# Reading a binder interface on KtzS, mutant by mutant

The target is KtzS, a protein from Actinomycetes, and the sequence used here may be just one domain of it. Its binding site combines a helix with neighbouring strands and loops. The binder is a 65-residue protein with three helices.

Target sequence: MSESSGPAASPSGGATRDGFRAMMRGFPTGVAVVTVTDLAGAPRGMTCSSVCSVTLEPPTLLVCLRTGSPTLAAILARGEFVVNLLHEHARSTAELFASGDPDRFDQVAWWSDGESSGPHLRRDAHAIADCRVLMPLPVGDHMVVFGEIVRVSTRTERRPLLYGLRRYGKWAVA

Starting binder: NASEPQEELVSALREAFKRHKDAGGSEIEAFEEAIEIVRRSKISEDSKEAYILAFQDFIDYLKRQ

Predicted structure:
């Protein structure tokens, strides 16, 4: 019997992937909902924790969104989006927008006007940024979307929702 | 500069989608035209790939609904 158990190619892709996943579980983040008004006028949004500040001049952030997302398509078609940084009491909103529930915008309060870059989750957010798409960049099964912040509002009395170790948490400020 | 070709693309996309909406056209047809607009645009080839991928994936999603 021939055993194909000679030096197997290292499963480094699998072991490295698992190690990276474990590493990132220990790197707590805030939680955001990225929103946009699609070209038919309907609100779209999804939960995102892959938000990063890039530079101040001009004020620039990025978000990482999975390809195949209707929210991503709307963002690119509109050329704009909103980042809603969720406060500590908005865990249910984070879970709702992660679930893909088609009725998610019927279950939260949101506002939009001619100046906004999409729906604002004013009740659930501690900070809201209206963004203009600068460029997208594909990386595997995700799209990095760079955005210039054109308007921002902050409720400094609201503390952030945190996510890490596969659970939601709250920030204790010294 | 990179921002001007990007702004021109976004403007062209918005105009095309408005024409489709006003004409009662399908969302799939609008995104099919959007892909052609991207192909003709002056943005980088990497950015074109990103737009086309996202728009095609969404067309495929709509066809499954």
């Amino acid at each position: 019997m021939s055993e194909s158990s000679g030096p197997a190619a290292s499963p480094s892709g699998g072991a490295t992937r698992d190690g990276f996943r474990a590493m990132m579980r220990g790197f707590p983040t805030g939680v955001a909902v990225v929103t946009v008004t699609d070209l038919a006028g309907a609100p779209r949004g999804m939960t995102c924790s892959s938000v990063c500040s890039v530079t101040l001049e001009p004020p620039t952030l990025l978000v990482c969104l999975r390809t195949g997302s209707p929210t991503l398509a709307a963002i690119l078609a509109r050329g704009e989006f909103v980042v809603n940084l969720l406060h500590e009491h908005a865990r249910s909103t984070a879970e709702l927008f992660a679930s893909g529930d088609p009725d998610r915008f019927d279950q939260v309060a949101w506002w939009s006007d001619g100046e906004s870059s999409g729906p604002h989750l004013r009740r659930d957010a501690h900070a809201i940024a209206d963004c203009r798409v600068l460029m997208p960049l594909p990386v595997g099964d995700h799209m990095v979307v760079f955005g210039e912040i054109v308007r921002v509002s902050t409720r400094t009395e609201r503390r952030p929702l945190l996510y890490g170790l596969r659970r939601y948490g709250k920030w204790a400020v010294a | 500069n990179a921002s001007e070709p990007q702004e021109e693309l976004v403007s062209a996309l918005r105009e095309a989608f408005k024409r489709h909406k006003d004409a009662g056209g399908s969302e799939i047809e609008a995104f099919e035209e959007a892909i052609e607009i991207v192909r003709r645009s002056k943005i980088s080839e990497d950015s074109k790939e990103a737009y086309i991928l996202a728009f095609q994936d969404f067309i495929d999603y709509l066809k499954r609904q």

At the start, binder helix 3 lies against the target helix around Pro70 to Ala77 and reaches the strand residues Pro136 and Pro138. Binder helix 1 meets target Leu39, Arg78 to Glu80, Arg132 and Leu134. Every structure and every effect on binding described here is computed, not measured.

## 1. Ser3 to Gln

In summary, Ser3 to Gln is predicted to be a neutral change. This position lies near the start of binder helix 1, and neither side chain keeps a stable contact with the target. The starting binder remains the best design so far.

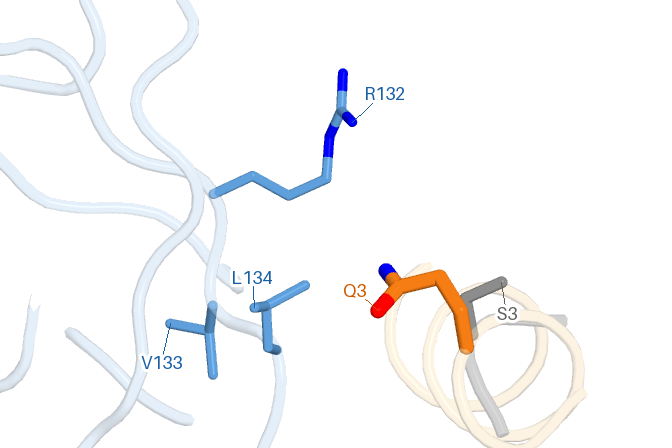
Ser3 to Gln, with the old side chain in gray, the new one in orange, and target Arg132, Val133 and Leu134 in blue. Each close-up shows one of several predicted models, with close polar atoms joined by dashes; some don't hold up in repeat predictions, and the text doesn't count them.

## 2. Arg14 to Tyr

Let's talk about Arg14 to Tyr, which badly hurts predicted binding. From helix 1, the arginine forms a salt bridge with target Glu80 and hydrogen-bonds to the backbone of target Arg78, despite their like charges. The mutant cannot be placed reliably on the target. A rigid, uncharged ring probably makes a poor substitute for a flexible, positive donor, so Arg14 stays.

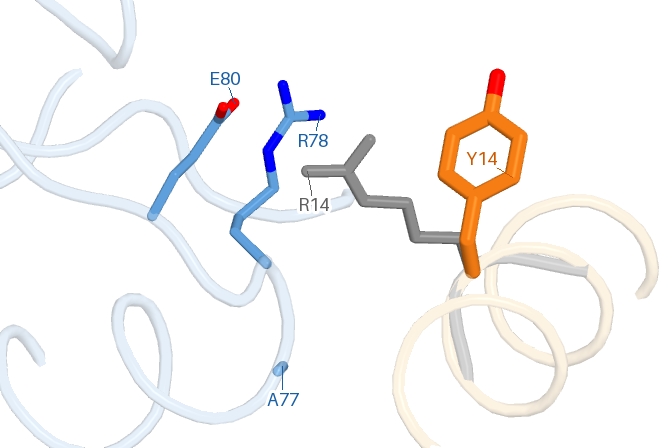
Arg14 to Tyr, superimposed on the earlier design's pose, beside target Ala77, Arg78 and Glu80.

## 3. Leu13 to Phe

Computed against the best design so far, Leu13 to Phe is negative for binding. The leucine, in helix 1, only grazes target Leu76 and Ala77. The mutant has no dependable bound arrangement to inspect, so crowding by the larger ring is only a possible explanation. The mutation is dropped.

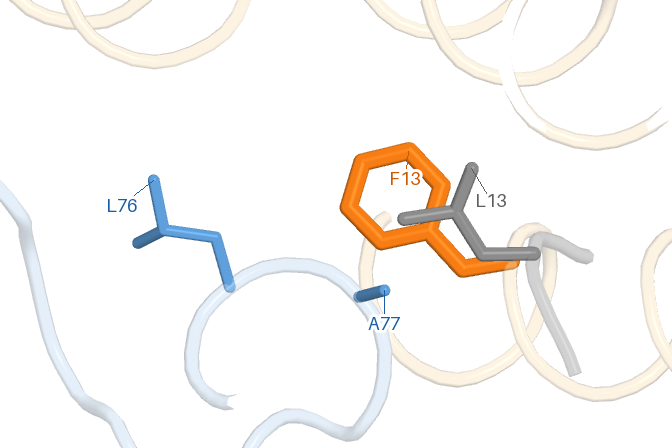
Leu13 to Phe, with target Leu76 and Ala77.

## 4. Asp46 to Leu

The Asp46 to Leu mutant is predicted to engage the target far more strongly than the best design so far. The aspartate in helix 3 hardly reaches target Pro138, whereas leucine rests against both Leu137 and Pro138. Binder Ser47 also gains a hydrogen bond to the backbone of target Pro136, and binder Glu49 meets Pro138. This nonpolar patch probably prefers leucine because a carboxylate is costly to strip of water. Leu46 is carried forward.

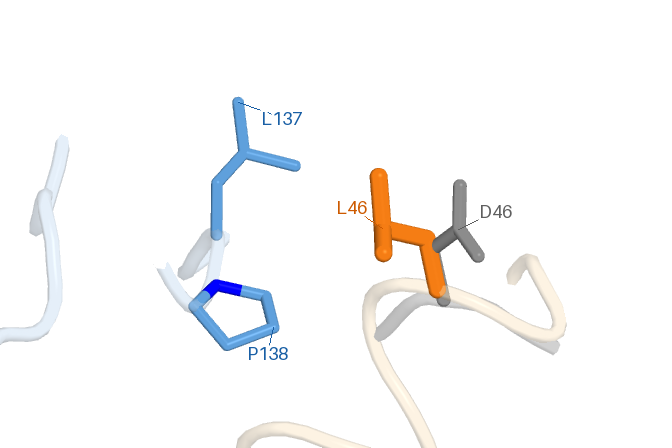
Asp46 to Leu, with target Leu137 and Pro138.

## 5. Gln6 to Ile, Arg14 to His, Phe17 to Ile and Tyr51 to Leu

Taken together, Gln6 to Ile, Arg14 to His, Phe17 to Ile and Tyr51 to Leu are a large predicted setback. In helix 1, Gln6 touches target Leu134, Arg14 bonds to Arg78 and Glu80, and Phe17 covers Leu39 and Ala77. In helix 3, Tyr51 meets target Leu76 and Pro136. With all four changed, the binder's placement becomes uncertain, and no single mutation can be blamed. None is kept.

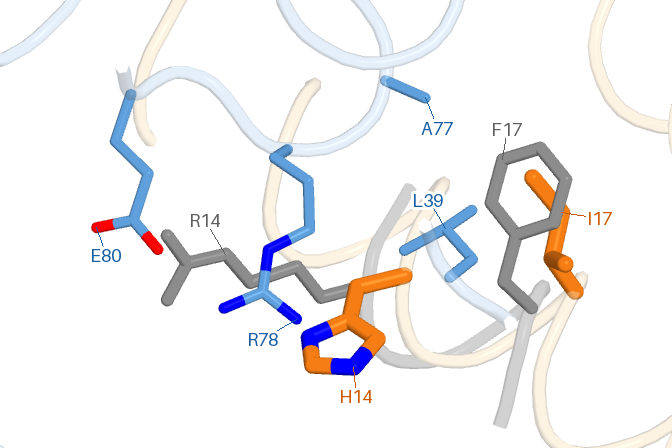
Arg14 to His and Phe17 to Ile, with target Leu39, Ala77, Arg78 and Glu80.

## 6. Gln6 to Leu

Consider Gln6 to Leu, which sharply weakens predicted binding. The glutamine in helix 1 lies against target Leu134, so a hydrophobic replacement might seem a natural match. Yet the mutant finds no convincing position on the target, and the original contact does not explain why. Gln6 stays.

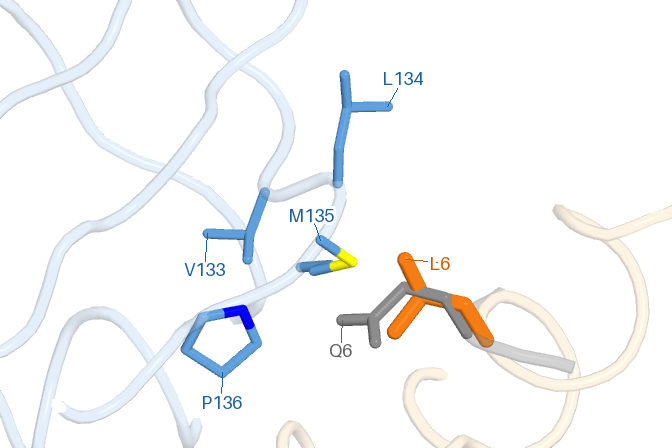
Gln6 to Leu, overlaid on the earlier design's pose, with target Val133 to Pro136.

## 7. Asp57 to Asn

For Asp57 to Asn, the computed effect on binding is negative. The aspartate in helix 3 sits against target Gly68 and hydrogen-bonds to its backbone. Asparagine bonds to the backbone of Thr67 instead, and binder Glu27 ends up near the similarly charged target Asp38. Trading an acceptor oxygen for a donor group may shift how the binder sits on this loop. The mutant is set aside.

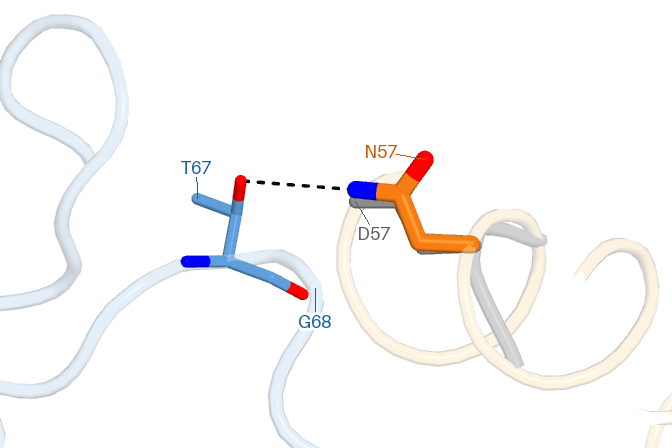
Asp57 to Asn, with target Thr67 and Gly68.

## 8. Phe55 to Gly

The Phe55 to Gly mutant is expected to hold the target far less strongly than the best design so far. The ring projects from helix 3 onto target Leu76 and Ala77, and without it no trustworthy complex emerges. Glycine removes that hydrophobic surface and may also loosen the binder's helix. Phe55 stays.

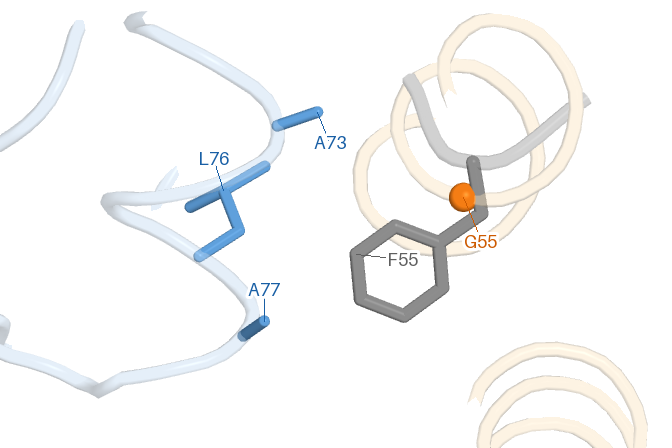
Phe55 to Gly, with target Ala73, Leu76 and Ala77.

## 9. Ala50 to Tyr

The verdict on Ala50 to Tyr is a large predicted setback. This small helix 3 residue nestles among target Pro136, Leu137, Pro138 and Met143. The mutant has no well-defined placement, most likely because a space that fits a methyl group cannot take a whole ring. Ala50 stays.

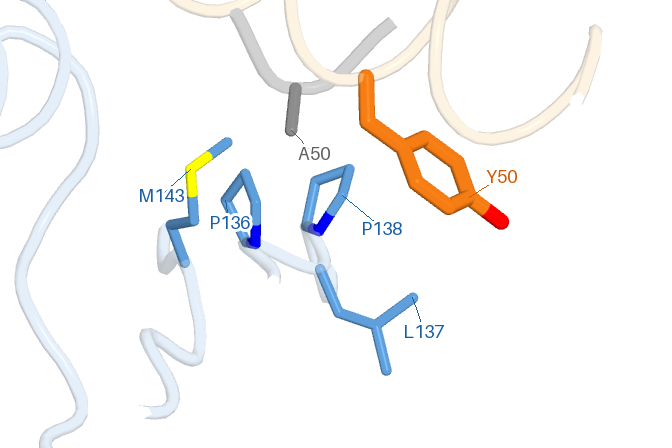
Ala50 to Tyr, with target Pro136, Leu137, Pro138 and Met143.

## 10. Leu13 to Ile

Let's turn to Leu13 to Ile, which helps predicted binding. Where leucine only brushes target Leu76 and Ala77, isoleucine settles against Ala77. Elsewhere, binder Ser47 gains packing with target Pro136, while binder Leu46 loses it with Pro138. Leucine and isoleucine are the same size, so the benefit probably comes from shape. Ile13 joins the best design so far.

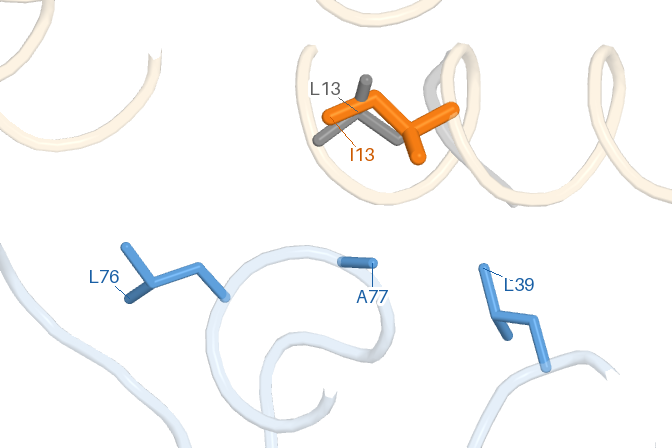
Leu13 to Ile, with target Leu39, Leu76 and Ala77.

## 11. Arg14 to Lys

Computed against the best design so far, Arg14 to Lys is about flat for binding. Lysine keeps the hydrogen bond to the backbone of target Arg78 and leans on that residue, but gives up the Glu80 salt bridge and the Leu39 contact. Binder Leu53 also picks up target Thr67. Alongside the tyrosine result, this suggests that a flexible, positive donor matters more than that particular salt bridge. Arg14 is retained.

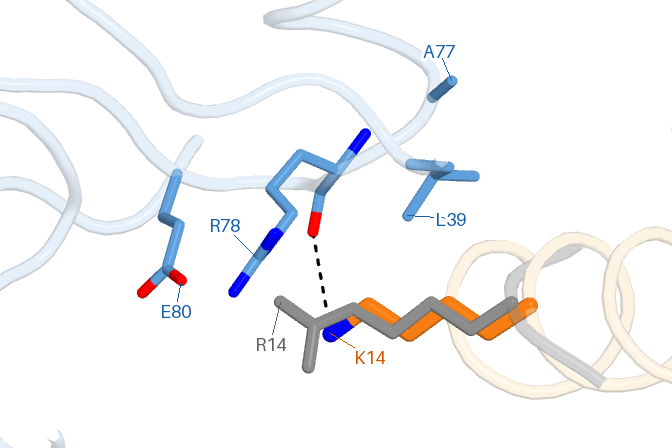
Arg14 to Lys, with target Leu39, Ala77, Arg78 and Glu80.

## 12. Tyr51 to His

The Tyr51 to His mutant is predicted to engage the target more strongly than the best design so far. Both rings reach from helix 3 to target Leu76 and Pro136, and the only new contact is between binder Arg14 and target Arg78. The smaller ring may fit more easily between the target's helix and strand, although the contacts do not establish this. His51 is carried forward.

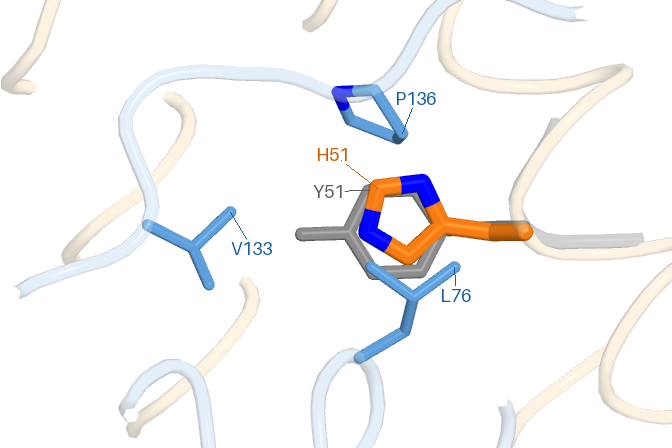
Tyr51 to His, with target Leu76, Val133 and Pro136.

## 13. Ser3 to Gln, Phe31 to Trp, Asp57 to Asn and Phe58 to Met

As a set, Ser3 to Gln, Phe31 to Trp, Asp57 to Asn and Phe58 to Met are a predicted improvement. Where Ser3 only skims target Leu134, Gln3 lies against it and hydrogen-bonds to the backbones of Val133 and Leu134. In helix 2, Trp31 keeps the contact with target Ala77 and adds Ala73. In helix 3, Asn57 touches target Gly68 without the aspartate's hydrogen bond, and Met58 covers Pro70 and Ala73 as phenylalanine does.

Other contacts shift too: binder Gln6 moves from target Leu134 to Pro136, for example, and binder Ser47 loses its hydrogen bond. Alone, in earlier designs, Gln3 is neutral and Asn57 unfavourable. That makes the broader Trp31 ring a tempting explanation, but no mutant isolates it. All four mutations are carried forward.

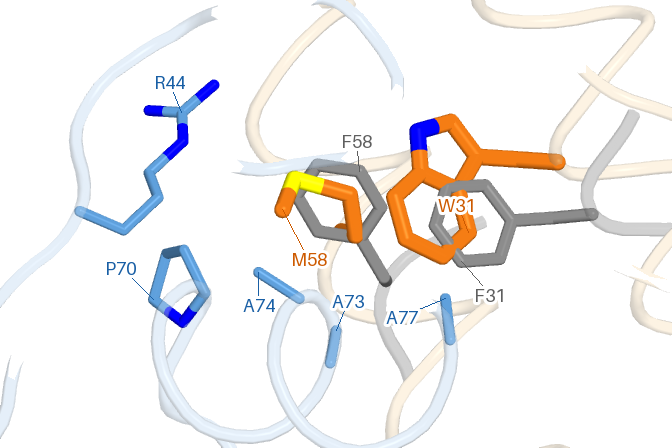
Phe58 to Met and Phe31 to Trp, with target Arg44, Pro70, Ala73, Ala74 and Ala77.

## 14. Asn57 to Ser

Now take Asn57 to Ser, which leaves predicted binding about the same. Both polar side chains touch target Gly68 without hydrogen-bonding to it, so there is apparently little to lose by shortening this one. Asn57 stays.

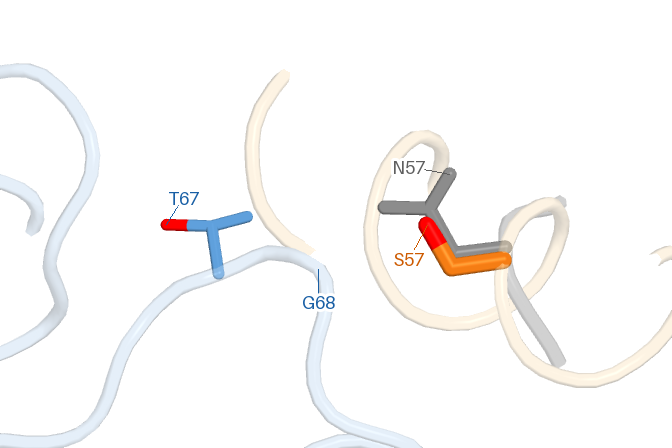
Asn57 to Ser, with target Thr67 and Gly68.

## 15. Ile13 to His

For Ile13 to His, the computed outcome is roughly flat for binding. Histidine preserves the contact with target Ala77. Position 13 therefore seems to need neither a branched nor a strictly hydrophobic side chain, and it accepts a ring smaller than phenylalanine's. Ile13 is retained.

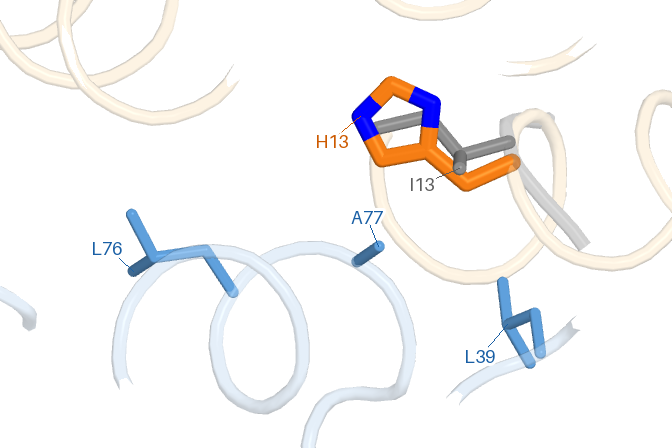
Ile13 to His, with target Leu39, Leu76 and Ala77.

## 16. Phe55 to Tyr

The Phe55 to Tyr mutant is modelled as binding less strongly than the best design so far. Tyrosine still covers target Leu76 and Ala77 and even hydrogen-bonds to their backbones, but it loses Ala73. Elsewhere, helix 3 gains contacts with the target strand while helix 1 loses some of its own. The new bonds may not repay the cost of burying a hydroxyl and shifting the binder. Phe55 stays.

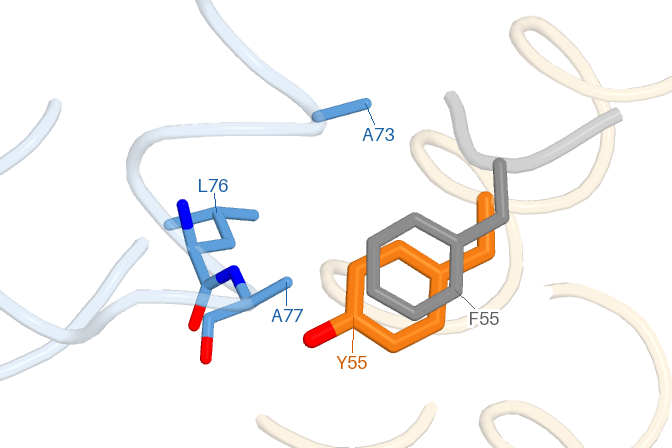
Phe55 to Tyr, with target Ala73, Leu76 and Ala77.

## 17. Gln3 to Glu

In short, Gln3 to Glu is predicted to be a neutral change. Glutamate gives up the hydrogen bonds to the backbones of target Val133 and Leu134, and only lightly touches Arg132 and Leu134. Those bonds therefore appear to contribute little. Gln3 stays.

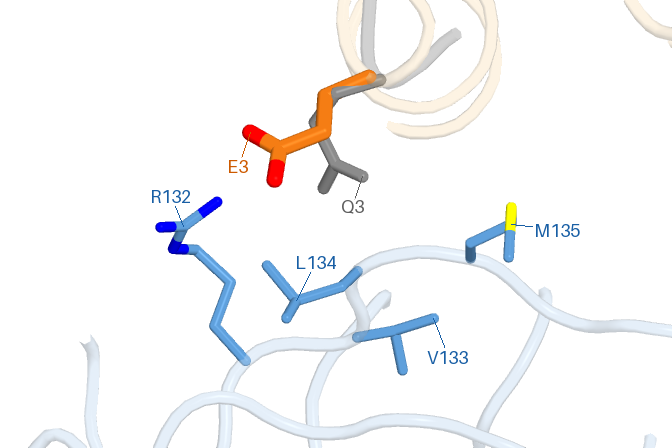
Gln3 to Glu, with target Arg132 to Met135.

## The resulting design

The best design overall is mutant 13, which is predicted to bind far better than the starting binder and has a confidently modelled interface. It differs from the start by Gln3, Ile13, Trp31, Leu46, His51, Asn57 and Met58.

Final binder: NAQEPQEELVSAIREAFKRHKDAGGSEIEAWEEAIEIVRRSKISELSKEAHILAFQNMIDYLKRQ

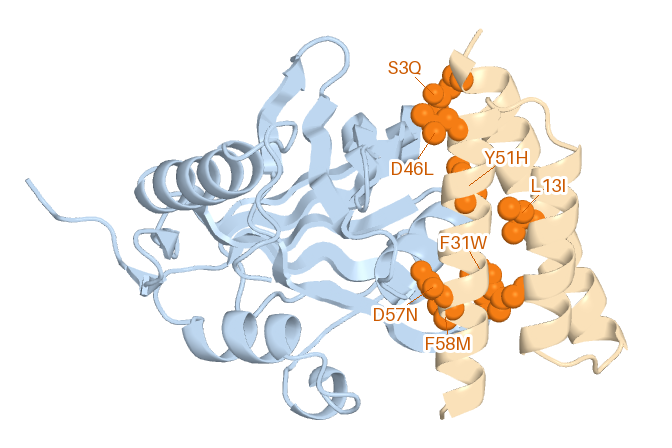
The final complex, with the target in pale blue, the binder in pale orange and the side chains that differ from the start as orange spheres.

## What KtzS wants from a binder

Along the target strand from Pro136 to Pro138, the predictions favour hydrophobic leucine at binder position 46 and a small residue at 50. Next door, at 51, they prefer histidine to tyrosine against target Leu76.

On the target helix, they favour phenylalanine at binder position 55 and a medium-sized side chain that reaches target Ala77 from position 13, either isoleucine or histidine. Binder Trp31 and Met58 also cover this helix, although their support comes only from a combined mutant.

Among the polar positions, the predictions favour arginine or lysine at 14, bonding to the backbone of target Arg78, and glutamine over leucine at 6. At 57, aspartate beats asparagine when changed alone, even though the final binder carries asparagine. Position 3 tolerates each polar residue tried.

The changes to avoid, on these predictions, are tyrosine at 14 or 50, phenylalanine at 13, leucine at 6, and either removing the ring at 55 or adding a hydroxyl to it.